# Reshaping a minibinder against Shewanella HigA

The target is the killer suppression protein HigA from Shewanella, or possibly one domain of it: MEISFSSKELRVICEQQCEADRQLGESVARVLRARLTDLFAVERYDDMPLGNVRIAFIDSEECITIDIKDGVVMCLISGHMNTPRTLAKTIDWAKVSRLKLVYIGTNL

The starting binder has 78 residues: SIEEIRRQVRKTMKVVFALFRMKPALAEERDIELAKKLEKEFEGNKDNEEALRQILKDFRELLEKLTEVKWEALSKSQ

Here is the predicted structure of the unmutated complex.
Amino acid sequence: MEISFSSKELRVICEQQCEADRQLGESVARVLRARLTDLFAVERYDDMPLGNVRIAFIDSEECITIDIKDGVVMCLISGHMNTPRTLAKTIDWAKVSRLKLVYIGTNL
Amino acid sequence: SIEEIRRQVRKTMKVVFALFRMKPALAEERDIELAKKLEKEFEGNKDNEEALRQILKDFRELLEKLTEVKWEALSKSQ
Repeated sequence: MEISFSSKELRVICEQQCEADRQLGESVARVLRARLTDLFAVERYDDMPLGNVRIAFIDSEECITIDIKDGVVMCLISGHMNTPRTLAKTIDWAKVSRLKLVYIGTNL
Repeated sequence: SIEEIRRQVRKTMKVVFALFRMKPALAEERDIELAKKLEKEFEGNKDNEEALRQILKDFRELLEKLTEVKWEALSKSQ
């Protein structure tokens, strides 16, 4: 899948080992990098092999939530300009191929 | 649940082989041979829970090794 970032701060944590290790600790940051690598390799969110991947609602917004380690999670929303939707107006996640990372942390 | 273990093996195996296709220059021959051996063991042991748990563990260890190598490429491509 393709991954974008909602902020420069999130992009830096995901791209720079030193900054990820500083903010999350080496153990958590290593698992974050593994989750990102898995996301790049899969075609659909539900093909993820690890992380208890699930659809959740945060402030009435549908997101993909993925466990990292030690209570740390990552949350992603649709990265599409025009997000695929079902007849019920929910996101058709089976047709989503682009995600945007919006949160890394423990506050869920 | 043996079906959950089978599902986890299939998901992990799918990602391992996808990484070999995406970055063939990063895939060592011994890692490719190990993945093929584990795939063959999976096909022959679908009803053996203890074998499936070991196969899953071995695939996850291989995936962990591959994600270390992939991380450098990921951090430079974004």

The site on HigA includes a helical stretch from Arg30 to Ala41 and a nearby patch formed by Asp46, Asp47, Pro49 and Leu50. The binder faces it with its first and third helices. All structures and binding effects here come from computation, not from measurement.

## Round 1: K11I+A18F

How is K11I+A18F predicted to fare against the running best, the starting design?

It fares worse, and the swaps are dropped. In the first helix, binder Lys11 hydrogen-bonds to the backbone of target Asp46 and rests against Pro49, while binder Ala18 grazes target Ala41. Isoleucine cannot donate that bond, and phenylalanine may be too bulky, but the variant cannot be placed reliably enough to tell.

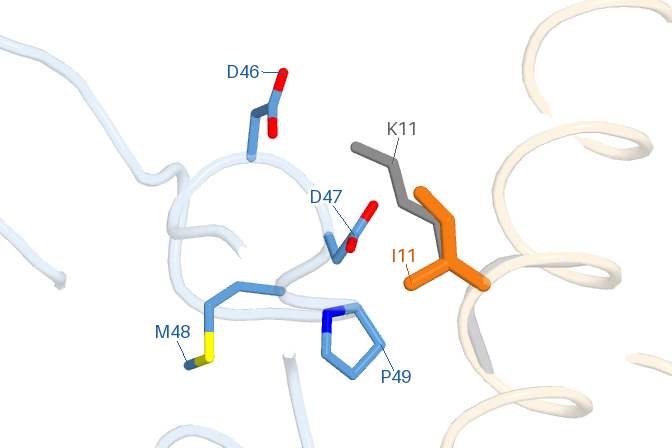
K11I laid onto the earlier pose near target Asp46, Asp47 and Pro49, with the old side chain gray, the new one orange and target residues blue. Throughout, dashed lines are the polar contacts of just the one model drawn; the description keeps to bonds found in a majority of the models.

## Round 2: K11E+S75A

What is the predicted effect of K11E+S75A on binding?

Negative, so the starting design stays. Binder Ser75, in the third helix, only brushes target Glu15. Glu11 would bring a negative charge toward target Asp46 and Asp47, making repulsion plausible, though no dependable pose emerges to confirm it.

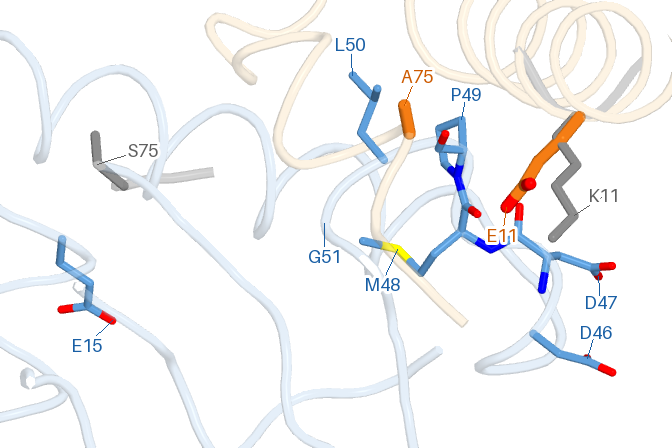
K11E+S75A laid onto the earlier pose, with target Glu15, Asp46, Asp47 and Pro49.

## Round 3: E64Q+E68D

Would E64Q+E68D make the binder better?

Probably not; it looks about unchanged and is not kept. Binder Glu64 and Glu68 both form salt bridges with target Arg30. The shorter Asp68 preserves its bridge, while neutral Gln64 hardly reaches the arginine. Elsewhere, binder Ala18 settles against target Ala41 and binder Arg60 leaves target Leu50. The bridge from position 64 appears dispensable here.

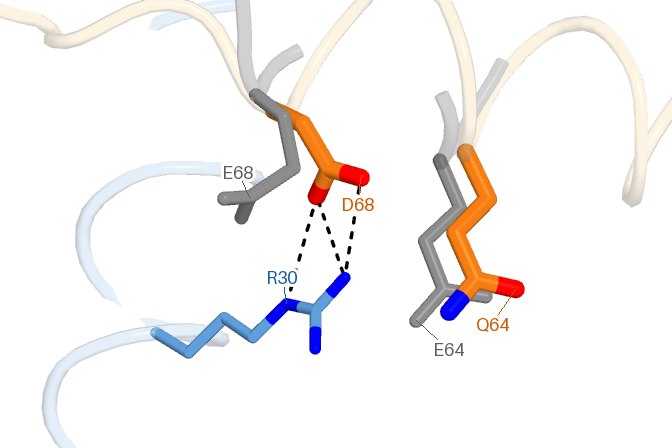
E64Q+E68D beside target Arg30.

## Round 4: T12N+V15R

Would trading the running best for T12N+V15R improve our hit?

No, the prediction is a setback, and the trade is not made. In the first helix, binder Val15 lies against target Pro49, which Thr12 just skims. A long, charged arginine may be a poor substitute for that compact hydrophobic contact, but the variant's placement is too uncertain to say.

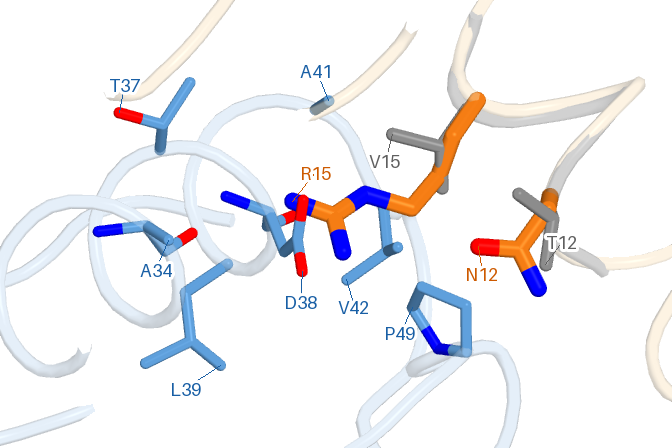
T12N+V15R laid onto the earlier pose, near target Asp38, Ala41 and Pro49.

## Round 5: Q8E+V15A+L74A

Is Q8E+V15A+L74A expected to change the strength of binding?

Yes, it is a weaker binder in the model and is set aside. Binder Gln8 has no lasting contact, but Val15 meets target Pro49 and binder Leu74 meets target Phe40. Alanines would trim hydrophobic surface from both helices at once. Without a trustworthy pose, that explanation remains an inference.

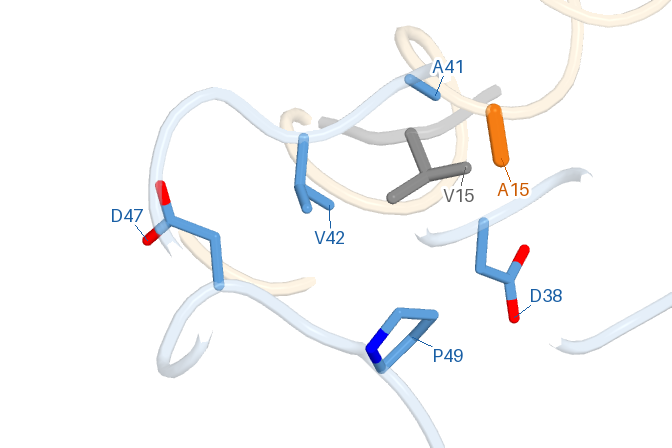
V15A with target Asp38, Ala41, Val42 and Pro49.

## Round 6: E49P+T67H+W71F

Does E49P+T67H+W71F gain or lose affinity compared with the running best?

It gains a great deal of predicted affinity and becomes the running best. All these swaps lie in the third helix. Binder His67 keeps threonine's contacts with target Ala34 and Thr37, and also reaches Asp38 and hydrogen-bonds to it. Binder Phe71 retains tryptophan's contacts with target Cys14, Arg33 and Leu36, and adds Phe40. The binder's residue 49 stays clear of the target before and after.

Binder Ala18 also closes on target Ala41, while binder Arg60 loses target Leu50. The new hydrogen bond and the refitted ring are plausible contributors, but their shares cannot be separated.

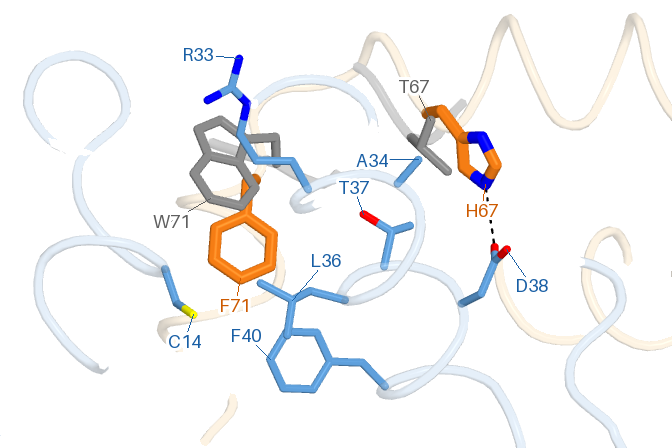
T67H+W71F among target Arg33, Leu36, Thr37, Asp38 and Phe40.

## Round 7: K11N+M22V+H67I

How does K11N+M22V+H67I fare against the running best?

It is predicted to fare far worse and is discarded. Asparagine shortens binder Lys11's reach toward target Asp46. Valine shortens binder Met22, which lies across target Phe40 and Ala41. Isoleucine cannot make binder His67's hydrogen bond to target Asp38. Any of these could matter, and no convincing pose is available to distinguish them.

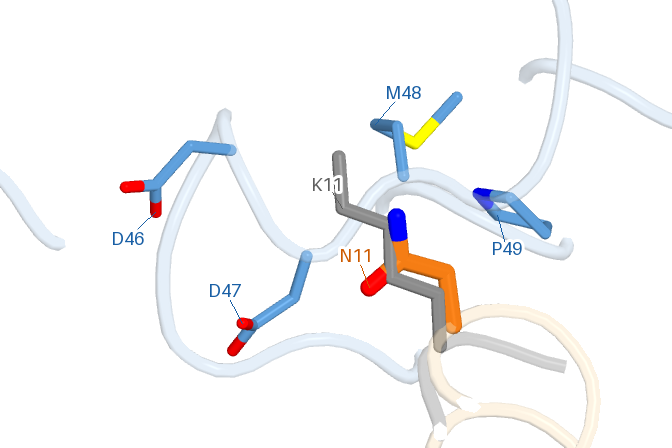
K11N near target Asp46, Asp47, Met48 and Pro49.

## Round 8: K14V+A18M+L19H

What is the computed effect of K14V+A18M+L19H on binding?

Strongly negative, so the running best stands. Valine cannot form binder Lys14's salt bridge with target Asp47. Binder Ala18 and Leu19 both sit against target Ala41, with Leu19 also covering Thr37. Methionine may crowd this patch and histidine may be too polar for it, although the variant's position is unresolved.

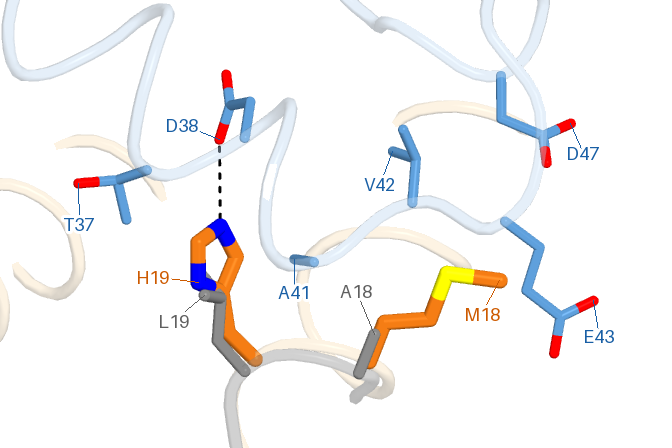
A18M+L19H near target Thr37, Asp38, Ala41 and Val42.

## Round 9: T12W+L19V

Would T12W+L19V make the binder better?

Probably not; it looks far worse and is left behind. Binder Trp12 covers target Pro49 and Leu50, where threonine hardly touched, and binder Lys11 gains contacts with target Asp47 and Met48. However, binder Val19 holds only target Thr37, giving up Ala41. In the third helix, His67, Phe71 and Leu74 lose packing against target Asp38, Leu36 and Thr37, respectively. Extra contact at the edge apparently cannot repay a looser centre.

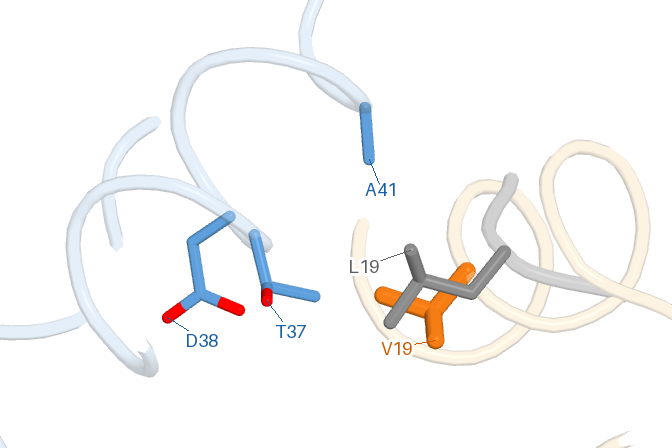
L19V beside target Thr37, Asp38 and Ala41.

## Round 10: L26V+S75L

Would replacing the running best with L26V+S75L improve our hit?

Yes, it is a predicted improvement, and both swaps carry forward. Binder Ser75 merely grazes target Phe40, whereas the longer Leu75 nestles against target Glu15, presumably along its nonpolar atoms. Binder position 26 is in a loop and makes no sustained contact as either residue. The visible change is at 75, though an indirect effect of Val26 remains possible.

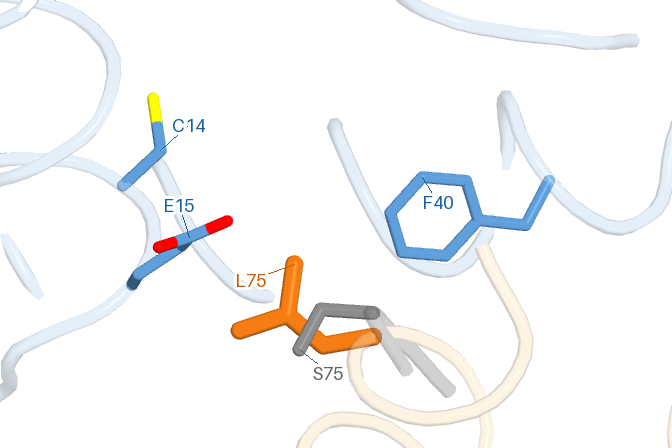
S75L with target Cys14, Glu15 and Phe40.

## Round 11: K70F+F71D

Is K70F+F71D expected to change the strength of binding?

Yes, it is stronger in the model and becomes the running best. Binder Phe70 lies against target Thr37, which lysine now only brushed. Binder Asp71 gives up the ring's contacts with target Leu36 and Phe40, but stays against Arg33 and forms a salt bridge with it. Binder Gln78 gains a hydrogen bond to the backbone of target Glu15, while binder Glu68 loses its bridge to target Arg30.

Together, the swaps seem to match the surface better, placing a ring over threonine and an acid beside arginine.

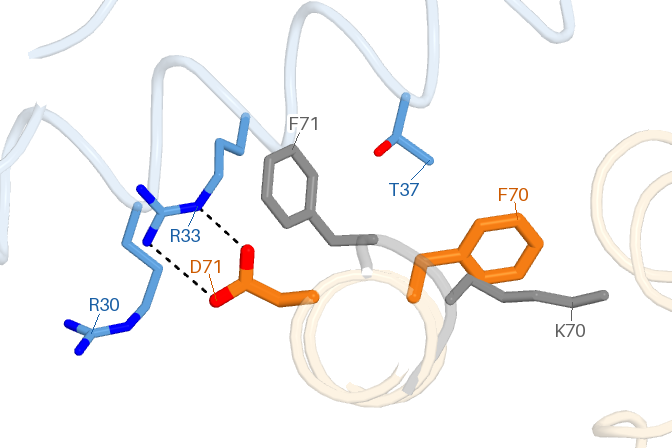
K70F+F71D near target Arg30, Arg33 and Thr37, with the old binder laid onto the new pose.

## Round 12: H67T+L75V

Does H67T+L75V gain or lose affinity compared with the running best?

It loses much predicted affinity and is not adopted. Binder Thr67 still meets target Ala34 and Thr37 but no longer reaches Asp38. Binder Leu75 now rests on target Gln17, and valine loses that contact. Binder Phe70 also leaves target Thr37, and binder Gln78 loses its bond to target Glu15. Shortening both side chains seems to loosen the third helix.

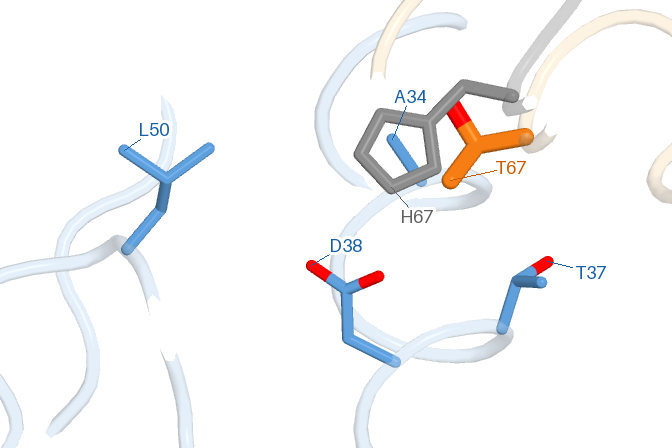
H67T with target Ala34, Thr37, Asp38 and Leu50.

## Round 13: L74A+S77A

How does L74A+S77A fare against the running best?

It is predicted to fare about equally, so nothing is carried forward. By now binder Leu74 only skims target Arg33, and alanine similarly skims Gln17. Binder position 77 is out of contact either way, while binder Asp71 gains a backbone hydrogen bond to target Gln17. L74A was also part of the round 5 setback, but with different partners and when Leu74 still lay against target Phe40.

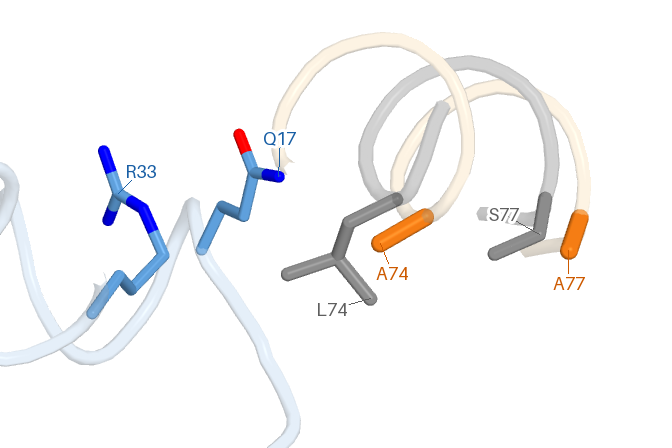
L74A+S77A near target Gln17 and Arg33.

## Round 14: V15Y+A18G+L75K

What is the predicted effect of V15Y+A18G+L75K on binding?

Strongly negative, and the swaps are dropped. Binder Tyr15 keeps valine's contacts with target Asp38 and Pro49, adds Ala41 and Val42, and hydrogen-bonds to Asp38. Binder Gly18, however, loses target Ala41. Binder Lys75 still meets target Gln17 but brings positive charge close to Arg30 and Arg33.

The binder shifts, gaining contacts with target Leu50 and Arg30, while its Lys11, Lys14 and Leu19 lose target Pro49, Asp47 and Thr37, respectively. Tyrosine's bulk, glycine's flexibility and charge repulsion could each contribute.

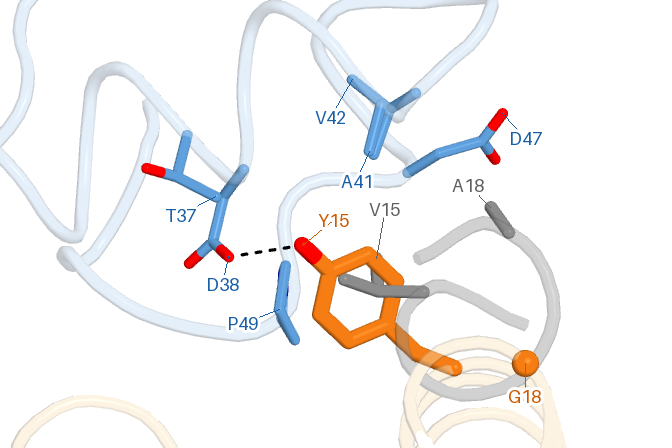
V15Y+A18G among target Asp38, Ala41, Val42 and Pro49.

## Round 15: K11I+L63T

Would K11I+L63T make the binder better?

Probably not; it looks worse, and the running best remains. Binder Ile11 touches target Asp47 and Pro49 but lacks lysine's hydrogen bond to Asp46. In the third helix, binder Leu63 lies against target Pro49, whereas threonine only grazes Asp38. Binder Leu19 and His67 also lose packing against target Thr37 and Asp38, respectively. Every variant replacing Lys11 fares worse, suggesting that it matters, though it is never changed alone.

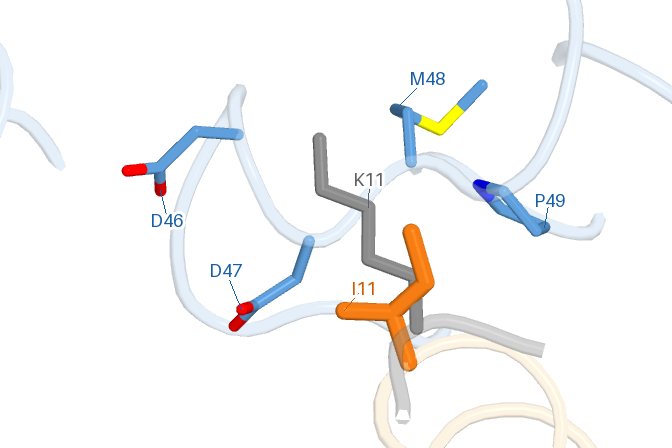
K11I beside target Asp46, Asp47, Met48 and Pro49.

## Round 16: H67Q+F70P

Would trading the running best for H67Q+F70P improve our hit?

No, it is a large predicted setback and is not kept. Binder Gln67 preserves the contacts with target Ala34 and Thr37 and the hydrogen bond to Asp38, though not histidine's packing against it. Binder Pro70 loses target Thr37. The pose shifts, and binder Ala18, Asp71 and Gln78 lose target Ala41, the Arg33 salt bridge and the Glu15 bond, respectively. Proline may distort the helix; in any case, retaining the Asp38 bond is not enough.

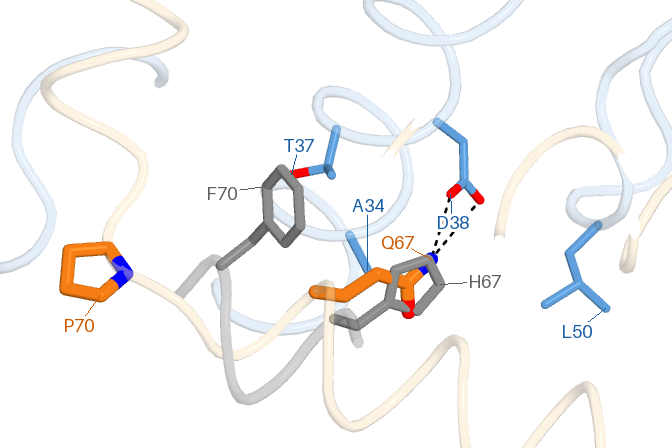
H67Q+F70P with target Ala34, Thr37, Asp38 and Leu50.

## What HigA wants from a binder

The overall best is the round 11 design, carrying L26V+E49P+T67H+K70F+W71D+S75L: SIEEIRRQVRKTMKVVFALFRMKPAVAEERDIELAKKLEKEFEGNKDNPEALRQILKDFRELLEKLHEVFDEALLKSQ

It is predicted to bind far better than the start, with a confidently modelled interface.

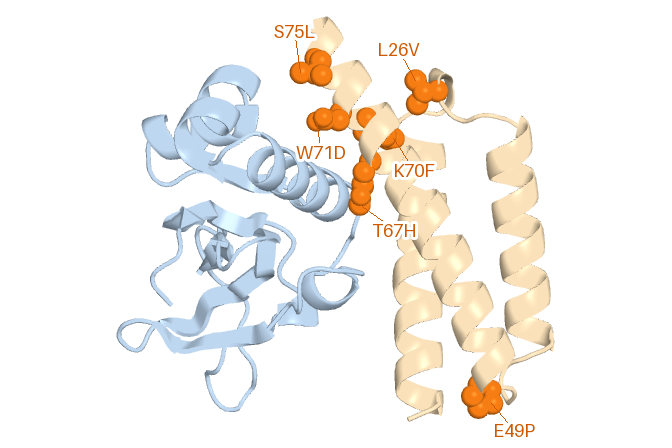
The final complex, with the target pale blue, the binder pale orange and side chains that differ from the start as orange spheres.

On the binder's first helix, the predictions favor lysines at 11 and 14, facing the backbone of target Asp46 and the charge of Asp47. They also favor a closely fitted nonpolar face: binder Val15 against target Asp38 and Pro49, and binder Ala18, Leu19 and Met22 over target Thr37, Phe40 and Ala41.

On the third helix, they favor leucine at 63 against target Pro49, histidine at 67 both touching and hydrogen-bonding to Asp38, phenylalanine at 70 over Thr37, aspartate at 71 beside Arg33, and leucine at 75 against Gln17. Binder Gln78 adds hydrogen bonds to the backbone of target Glu15 and Gln17. Binder positions 64, 74 and 77 appear more forgiving.

The predictions disfavor replacing the first helix's lysines, resizing its nonpolar residues, shortening 67 and 75, bringing positive charge toward target Arg30 and Arg33, and putting proline at 70. Since the swaps always come in groups, these preferences are inferred from combinations.